The site on this DUSAM domain-containing protein from Cystobacterineae poses a problem of mixed chemistry. Its helices present aliphatic and aromatic side chains among charged ones, next to an acidic N-terminal stretch, so a binder must cover nonpolar surface without leaving charges buried and unpaired.

Target sequence: MADELEWEPVRALARRVREGERLTLTAEVREMLERTAPEVGIGKADAAAALATAEKAEALLLECARRIKEGSDRIVDALYRAKRHRKAGDFDSARQEMREVLAIEVVPLYREIAEGQLEDMAEEP

Starting nanobody (VHH) sequence: QLQLVESGGGLVQAGGSMRLSCAASRNIEFFIVGWHRQAPGKQRELVAKIVGTVIKYADSVKGRFTISRDNTKNTVYLQMNSLKVEDTAVYYCAATSLATLETYWGQGTQVTVSS

All structures here are predicted, and every effect on binding is computed from those models rather than measured. Residues are numbered sequentially along each chain, without an antibody numbering scheme. Each round alters the parent, meaning the best design so far, and is compared with it.

Round 1 combines E29R in CDR1 with L101Y in CDR3. The binder's Glu29 forms a salt bridge with target Lys83, and its Leu101 rests against target Arg11. The variant ranks far worse, and no reliable complex emerges. Charge repulsion at Lys83 and the bulk of tyrosine are both plausible causes, which this pairing cannot separate.

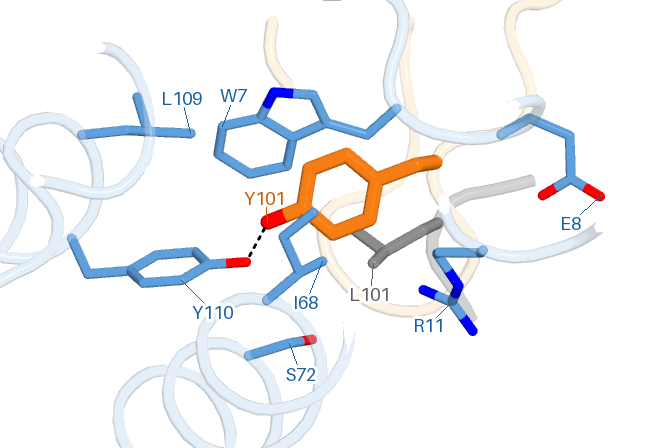
L101Y near target Trp7, Arg11, Ile68 and Tyr110, with the old side chain in gray, the new one in orange and target residues in blue. Dashes in these pictures mark polar contacts in a single prediction; the text goes by what most predictions agree on, which may be fewer bonds.

Round 2 makes the CDR3 substitution T96S, removing a methyl group from a residue that only grazes target Leu5. It underperforms in silico. Serine grazes Leu5 too, and binder Leu101 gains contact with target Ile68, so the contacts do not explain the decline.

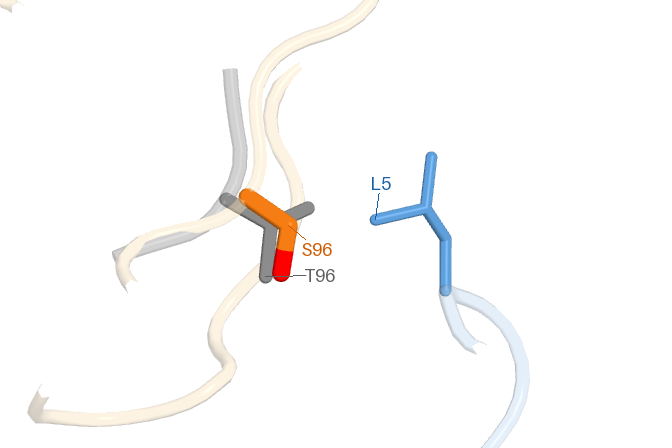
T96S beside target Leu5.

In round 3, T100P replaces a CDR3 threonine whose backbone hydrogen-bonds to target Arg11. The design ranks worse than the parent. Proline makes no lasting contact, binder Ala99 loses its hydrogen bond to target Ser72, and binder Leu101 leaves Arg11. The rigid ring probably reshapes the loop, at a cost that new packing by binder Phe30 and Ala99 does not repay.

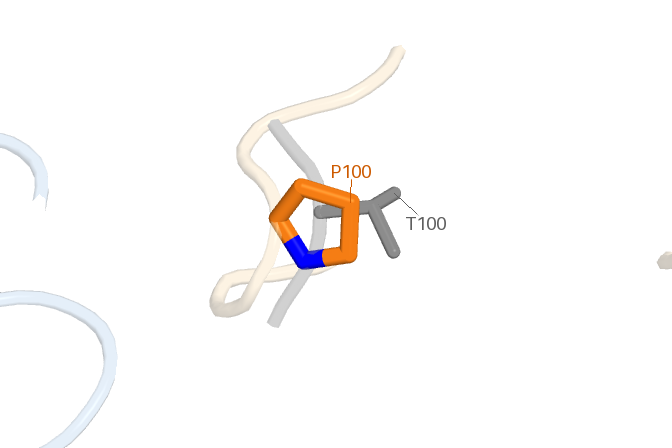
T100P in CDR3, with no target residue near enough to show.

Round 4 pairs T100W with L101Q, changing both CDR3 residues that meet target Arg11, one through its backbone and one by packing. This variant underperforms by a wide margin in silico and cannot be placed confidently on the target. Added bulk at position 100, added polarity at 101, or both may be responsible.

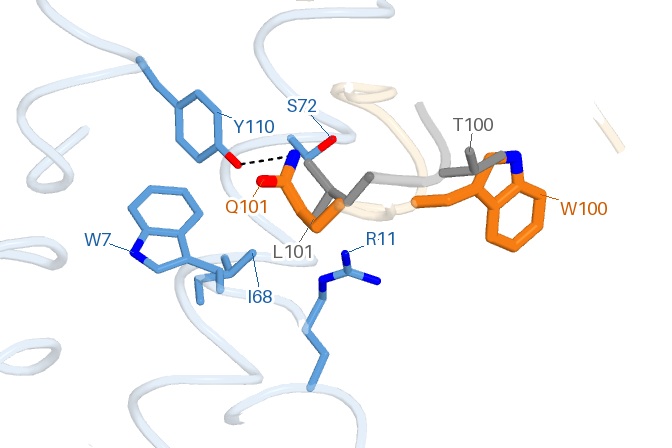
T100W and L101Q with target Trp7, Arg11, Ile68, Ser72 and Tyr110.

Round 5 tests L98N in CDR3, where leucine lies against target Ile113 and makes a backbone hydrogen bond to target Ser72. The result ranks far worse, with no dependable binding mode. Asparagine could offer the same backbone bond, so the likely problem is a polar amide in place of a hydrophobic side chain.

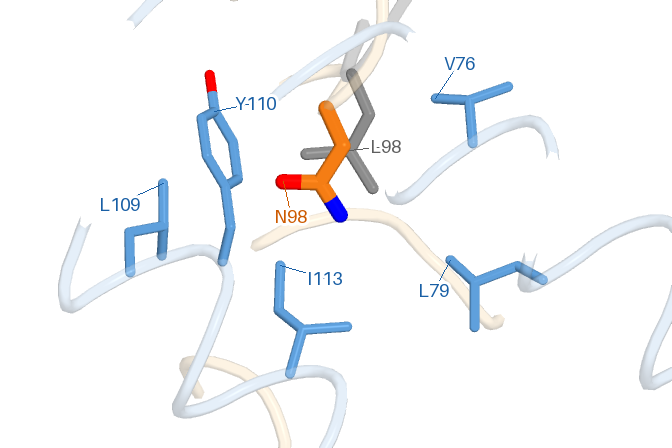
L98N among target Val76, Leu79, Leu109, Tyr110 and Ile113.

In round 6, F30P removes the CDR1 aromatic ring that sits on target Leu79 and Tyr80. In silico it underperforms heavily, leaving the binder's position uncertain. Proline both gives up nonpolar surface and constrains the backbone, and either could matter.

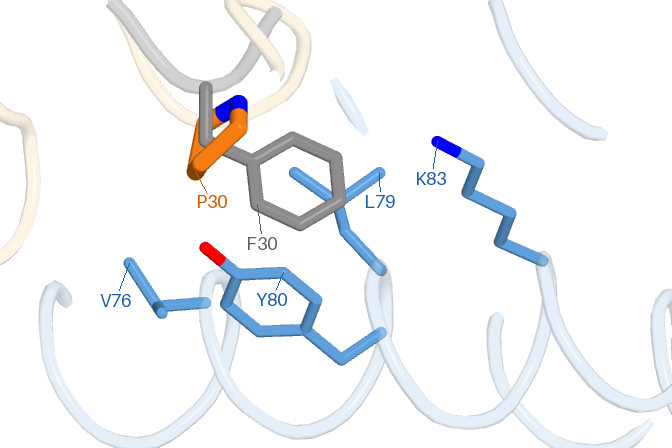
F30P facing target Val76, Leu79, Tyr80 and Lys83.

Round 7 enlarges that same ring with F30W and adds T53L in CDR2, where threonine hydrogen-bonds to the backbone of target Gly116 and touches target Asp120. The pair ranks far worse and yields no trustworthy complex. Tryptophan may be too large, and leucine lacks threonine's hydroxyl, but neither effect is isolated.

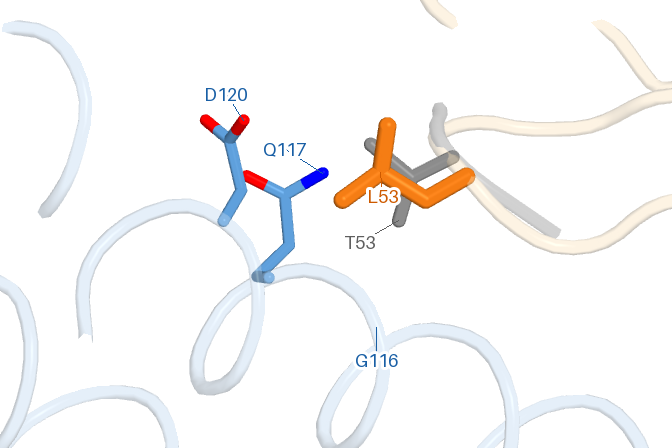
T53L next to target Gly116, Gln117 and Asp120.

Round 8 uses L101V to shorten the side chain that leans on target Arg11. Compared with the parent, it ranks far worse. No pose is reliable enough to inspect, but the failure of another hydrophobic residue suggests that this position depends on reach and shape.

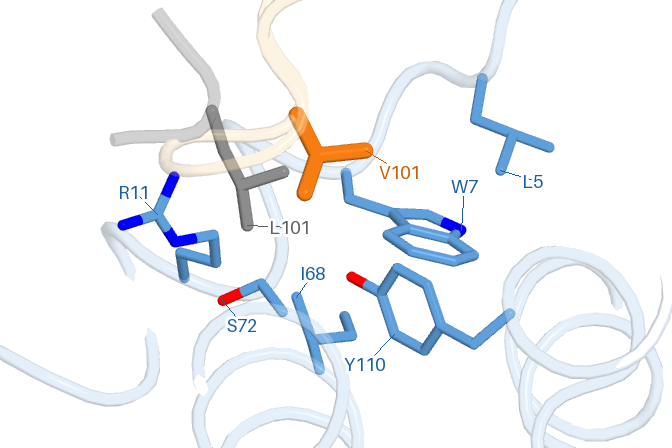
L101V with target Trp7, Arg11, Ile68, Ser72 and Tyr110.

Round 9 introduces E29Q, neutralizing the salt-bridge partner of target Lys83 while nearly preserving its shape. The variant underperforms severely in silico, and its docking is unresolved. Since glutamine is otherwise so similar, the negative charge appears to be what counts, which is also consistent with round 1.

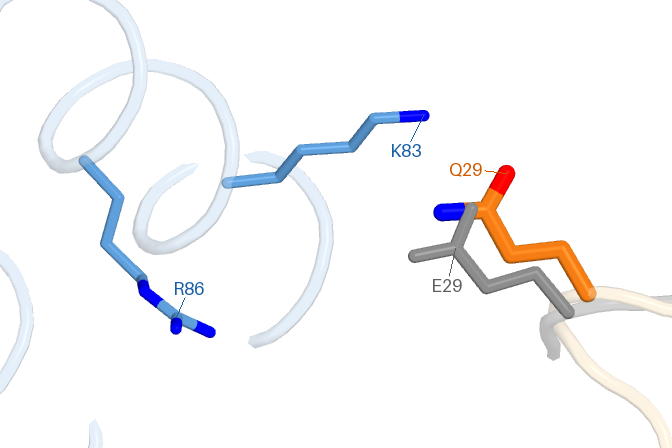
E29Q near target Lys83 and Arg86.

In round 10, L101F puts an aromatic ring in place of the leucine against target Arg11. It ranks worse. Phenylalanine reaches target Trp7, Ile68 and Tyr110 but gives up Arg11. Touching more residues need not mean fitting better, and a flat ring may suit this spot less well than leucine does.

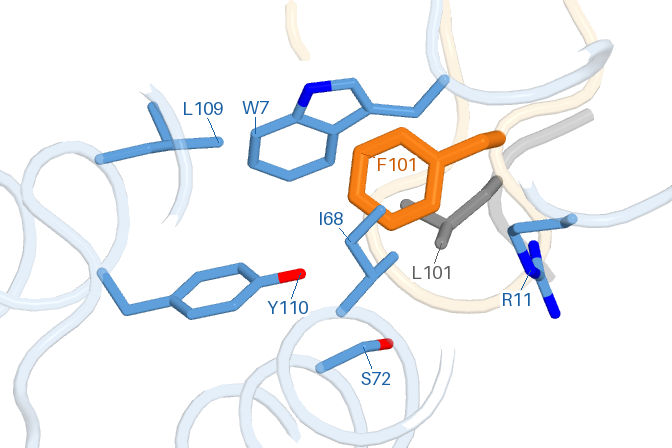
L101F among target Trp7, Arg11, Ile68 and Tyr110.

Round 11 combines K56S in CDR2 with T96S. Binder Lys56 forms a salt bridge with target Glu112, while Thr96 brushes target Leu5. The variant outperforms the parent by a large margin in silico, and both substitutions are carried forward. Ser56 only skims target Met1 and Ser96 still brushes Leu5, but the binder shifts on the target. Its framework His36 gains a hydrogen bond to target Asp3 and packing on Leu5, and its Arg44 forms a salt bridge with target Glu6. Binder Glu29 loses packing on Lys83 while keeping the salt bridge, and Ala99 loses its bond to target Ser72.

Because T96S alone ranks worse, K56S is the likely driver, although it is never tested by itself. Releasing the link to Glu112 may let the framework settle against the target's acidic N-terminus.

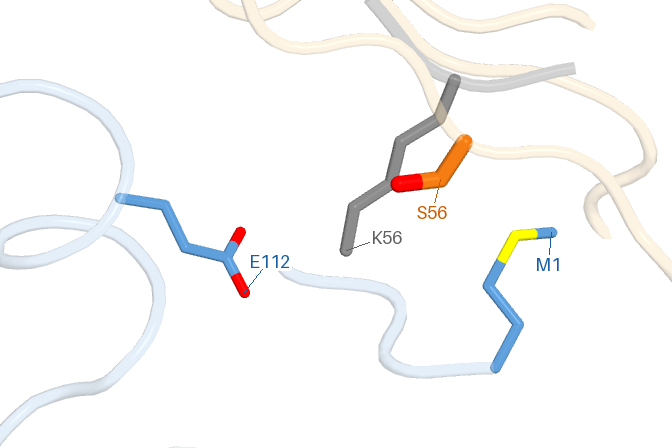
K56S with target Met1 and Glu112.

Round 12 applies F31D to a CDR1 phenylalanine that has no persistent contact with the target. The design ranks far worse than the new parent. Aspartate finds no partner either, yet binder His36 loses its hold on target Asp3 and Leu5. Phe31 may support the binder's own loop structure and so influence how the framework sits.

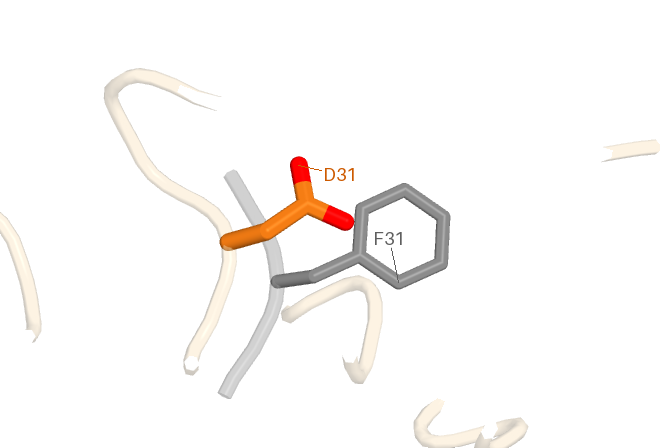
F31D in CDR1, with no target residue within drawing range.

Round 13 tries L101Y alone. In this parent, Leu101 nestles against target Arg11, Ile68 and Ser72, and its backbone hydrogen-bonds to Arg11. Tyrosine underperforms sharply in silico. Like phenylalanine, it moves to target Trp7, Ile68 and Tyr110, and it also hydrogen-bonds to Tyr110. Binder Ala99 picks up a backbone bond to Arg11, but binder Ile32 loses target Leu5 and Leu109, and His36 loses its bond to Asp3. Accommodating the ring seems to disturb other parts of the interface.

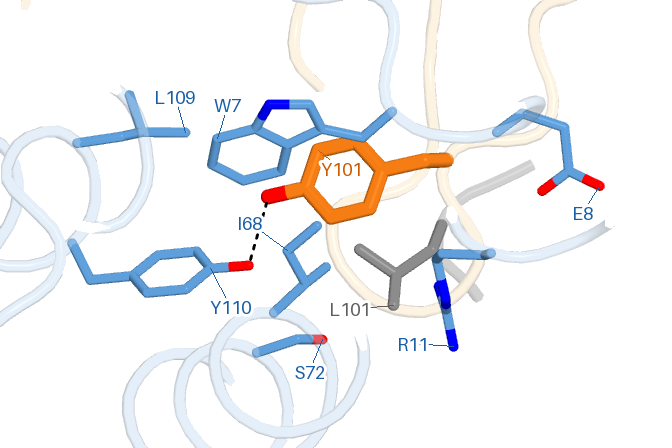
L101Y with target Trp7, Arg11, Ile68, Ser72 and Tyr110.

Round 14 joins F30I with K49E in CDR2. Binder Phe30 covers target Leu79 and Tyr80, while Lys49 forms a salt bridge with target Glu4 and a hydrogen bond to the backbone of target Ala2. The combination ranks far worse, with no credible pose. Glutamate would be expected to repel the acidic N-terminus, and isoleucine offers less surface than the ring, so either could be the cause.

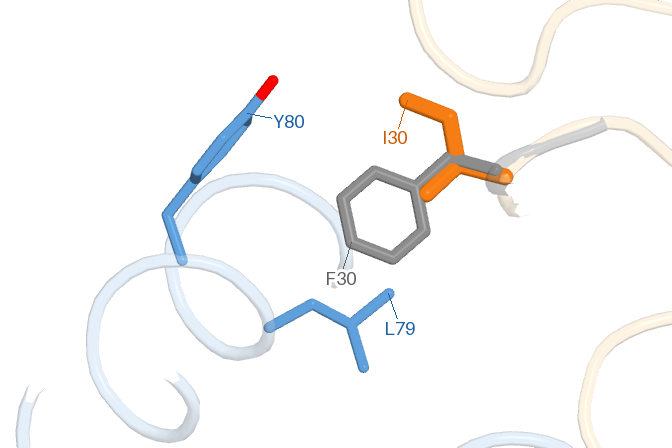
F30I by target Leu79 and Tyr80, with the variant laid onto the parent's pose.

In round 15, G52L adds a side chain at a CDR2 glycine that makes no consistent target contact. The variant ranks better and becomes the parent. Leu52 reaches target Leu79, and binder Val54 gains contact with target Ile113. The leucine probably fills vacant space and extends the hydrophobic patch already used by binder Phe30.

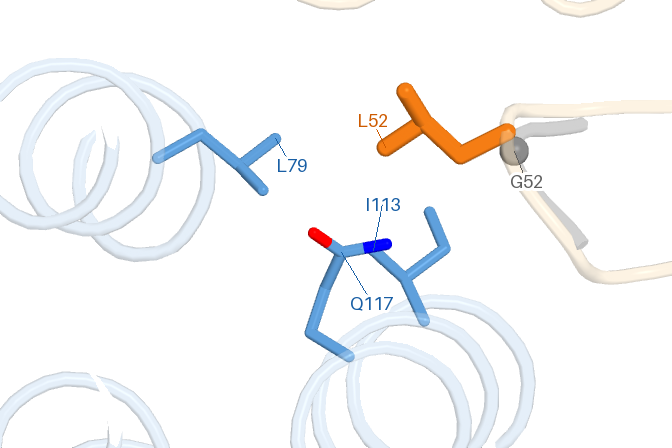
G52L near target Leu79, Ile113 and Gln117.

Round 16 enlarges two alanines with A58Y in CDR2 and A95I in CDR3, which have only glancing contact with target Met1 and Leu5, respectively. Together they rank far worse. Neither new side chain engages the target steadily. Binder Leu52 gains target Ile113 and Thr100 gains a backbone bond to Arg11, but Ile32 loses Leu5 and His36 parts from Asp3. Extra bulk at one or both positions may displace the target's N-terminal stretch.

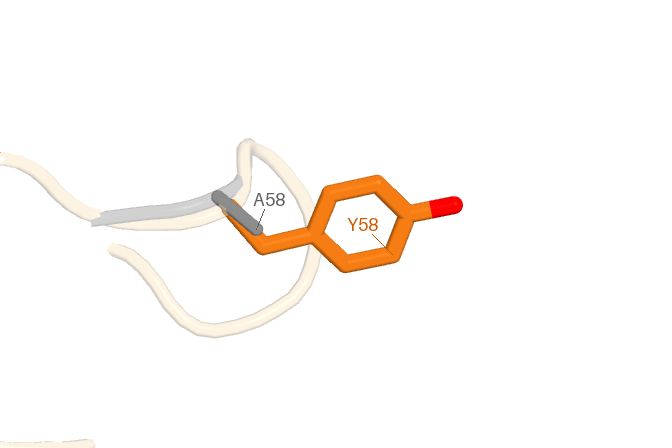
A58Y with the parent laid onto the variant's pose and no target residue close enough to draw.

The best design overall carries G52L, K56S and T96S, and it ranks far better than the starting nanobody, with a confidently predicted interface.

Final sequence: QLQLVESGGGLVQAGGSMRLSCAASRNIEFFIVGWHRQAPGKQRELVAKIVLTVISYADSVKGRFTISRDNTKNTVYLQMNSLKVEDTAVYYCAASSLATLETYWGQGTQVTVSS

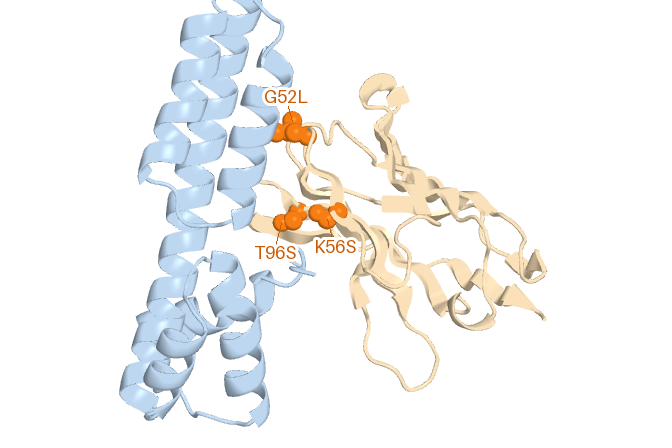
The whole final complex, with the target in pale blue, the binder in pale orange and the side chains that differ from the start as orange spheres.

The predictions favor a binder with well-fitted hydrophobic side chains on the target's helices: Phe30 on Leu79 and Tyr80, Leu52 on Leu79, Ile32 on Leu109, and Val51, Val54 and Leu98 around Ile113. At binder position 101 they prefer leucine to the shorter and aromatic alternatives tried. Polar contacts frame this patch, with a negative charge at binder position 29 for target Lys83 and CDR3 backbone hydrogen bonds to target Arg11 and Ser72. They also favor engaging the acidic N-terminus, with binder His36, Lys49 and Arg44 meeting target Asp3, Glu4 and Glu6, an arrangement seen with serine at positions 56 and 96.

The models disfavor neutralizing binder Glu29, placing proline at 30 or 100, and swapping Leu98 or Phe31 for a small polar or charged residue. Enlarging positions 58 and 95 together also fares poorly. Above all, they discourage gaining a local contact at the expense of the framework's hold on the target's N-terminus.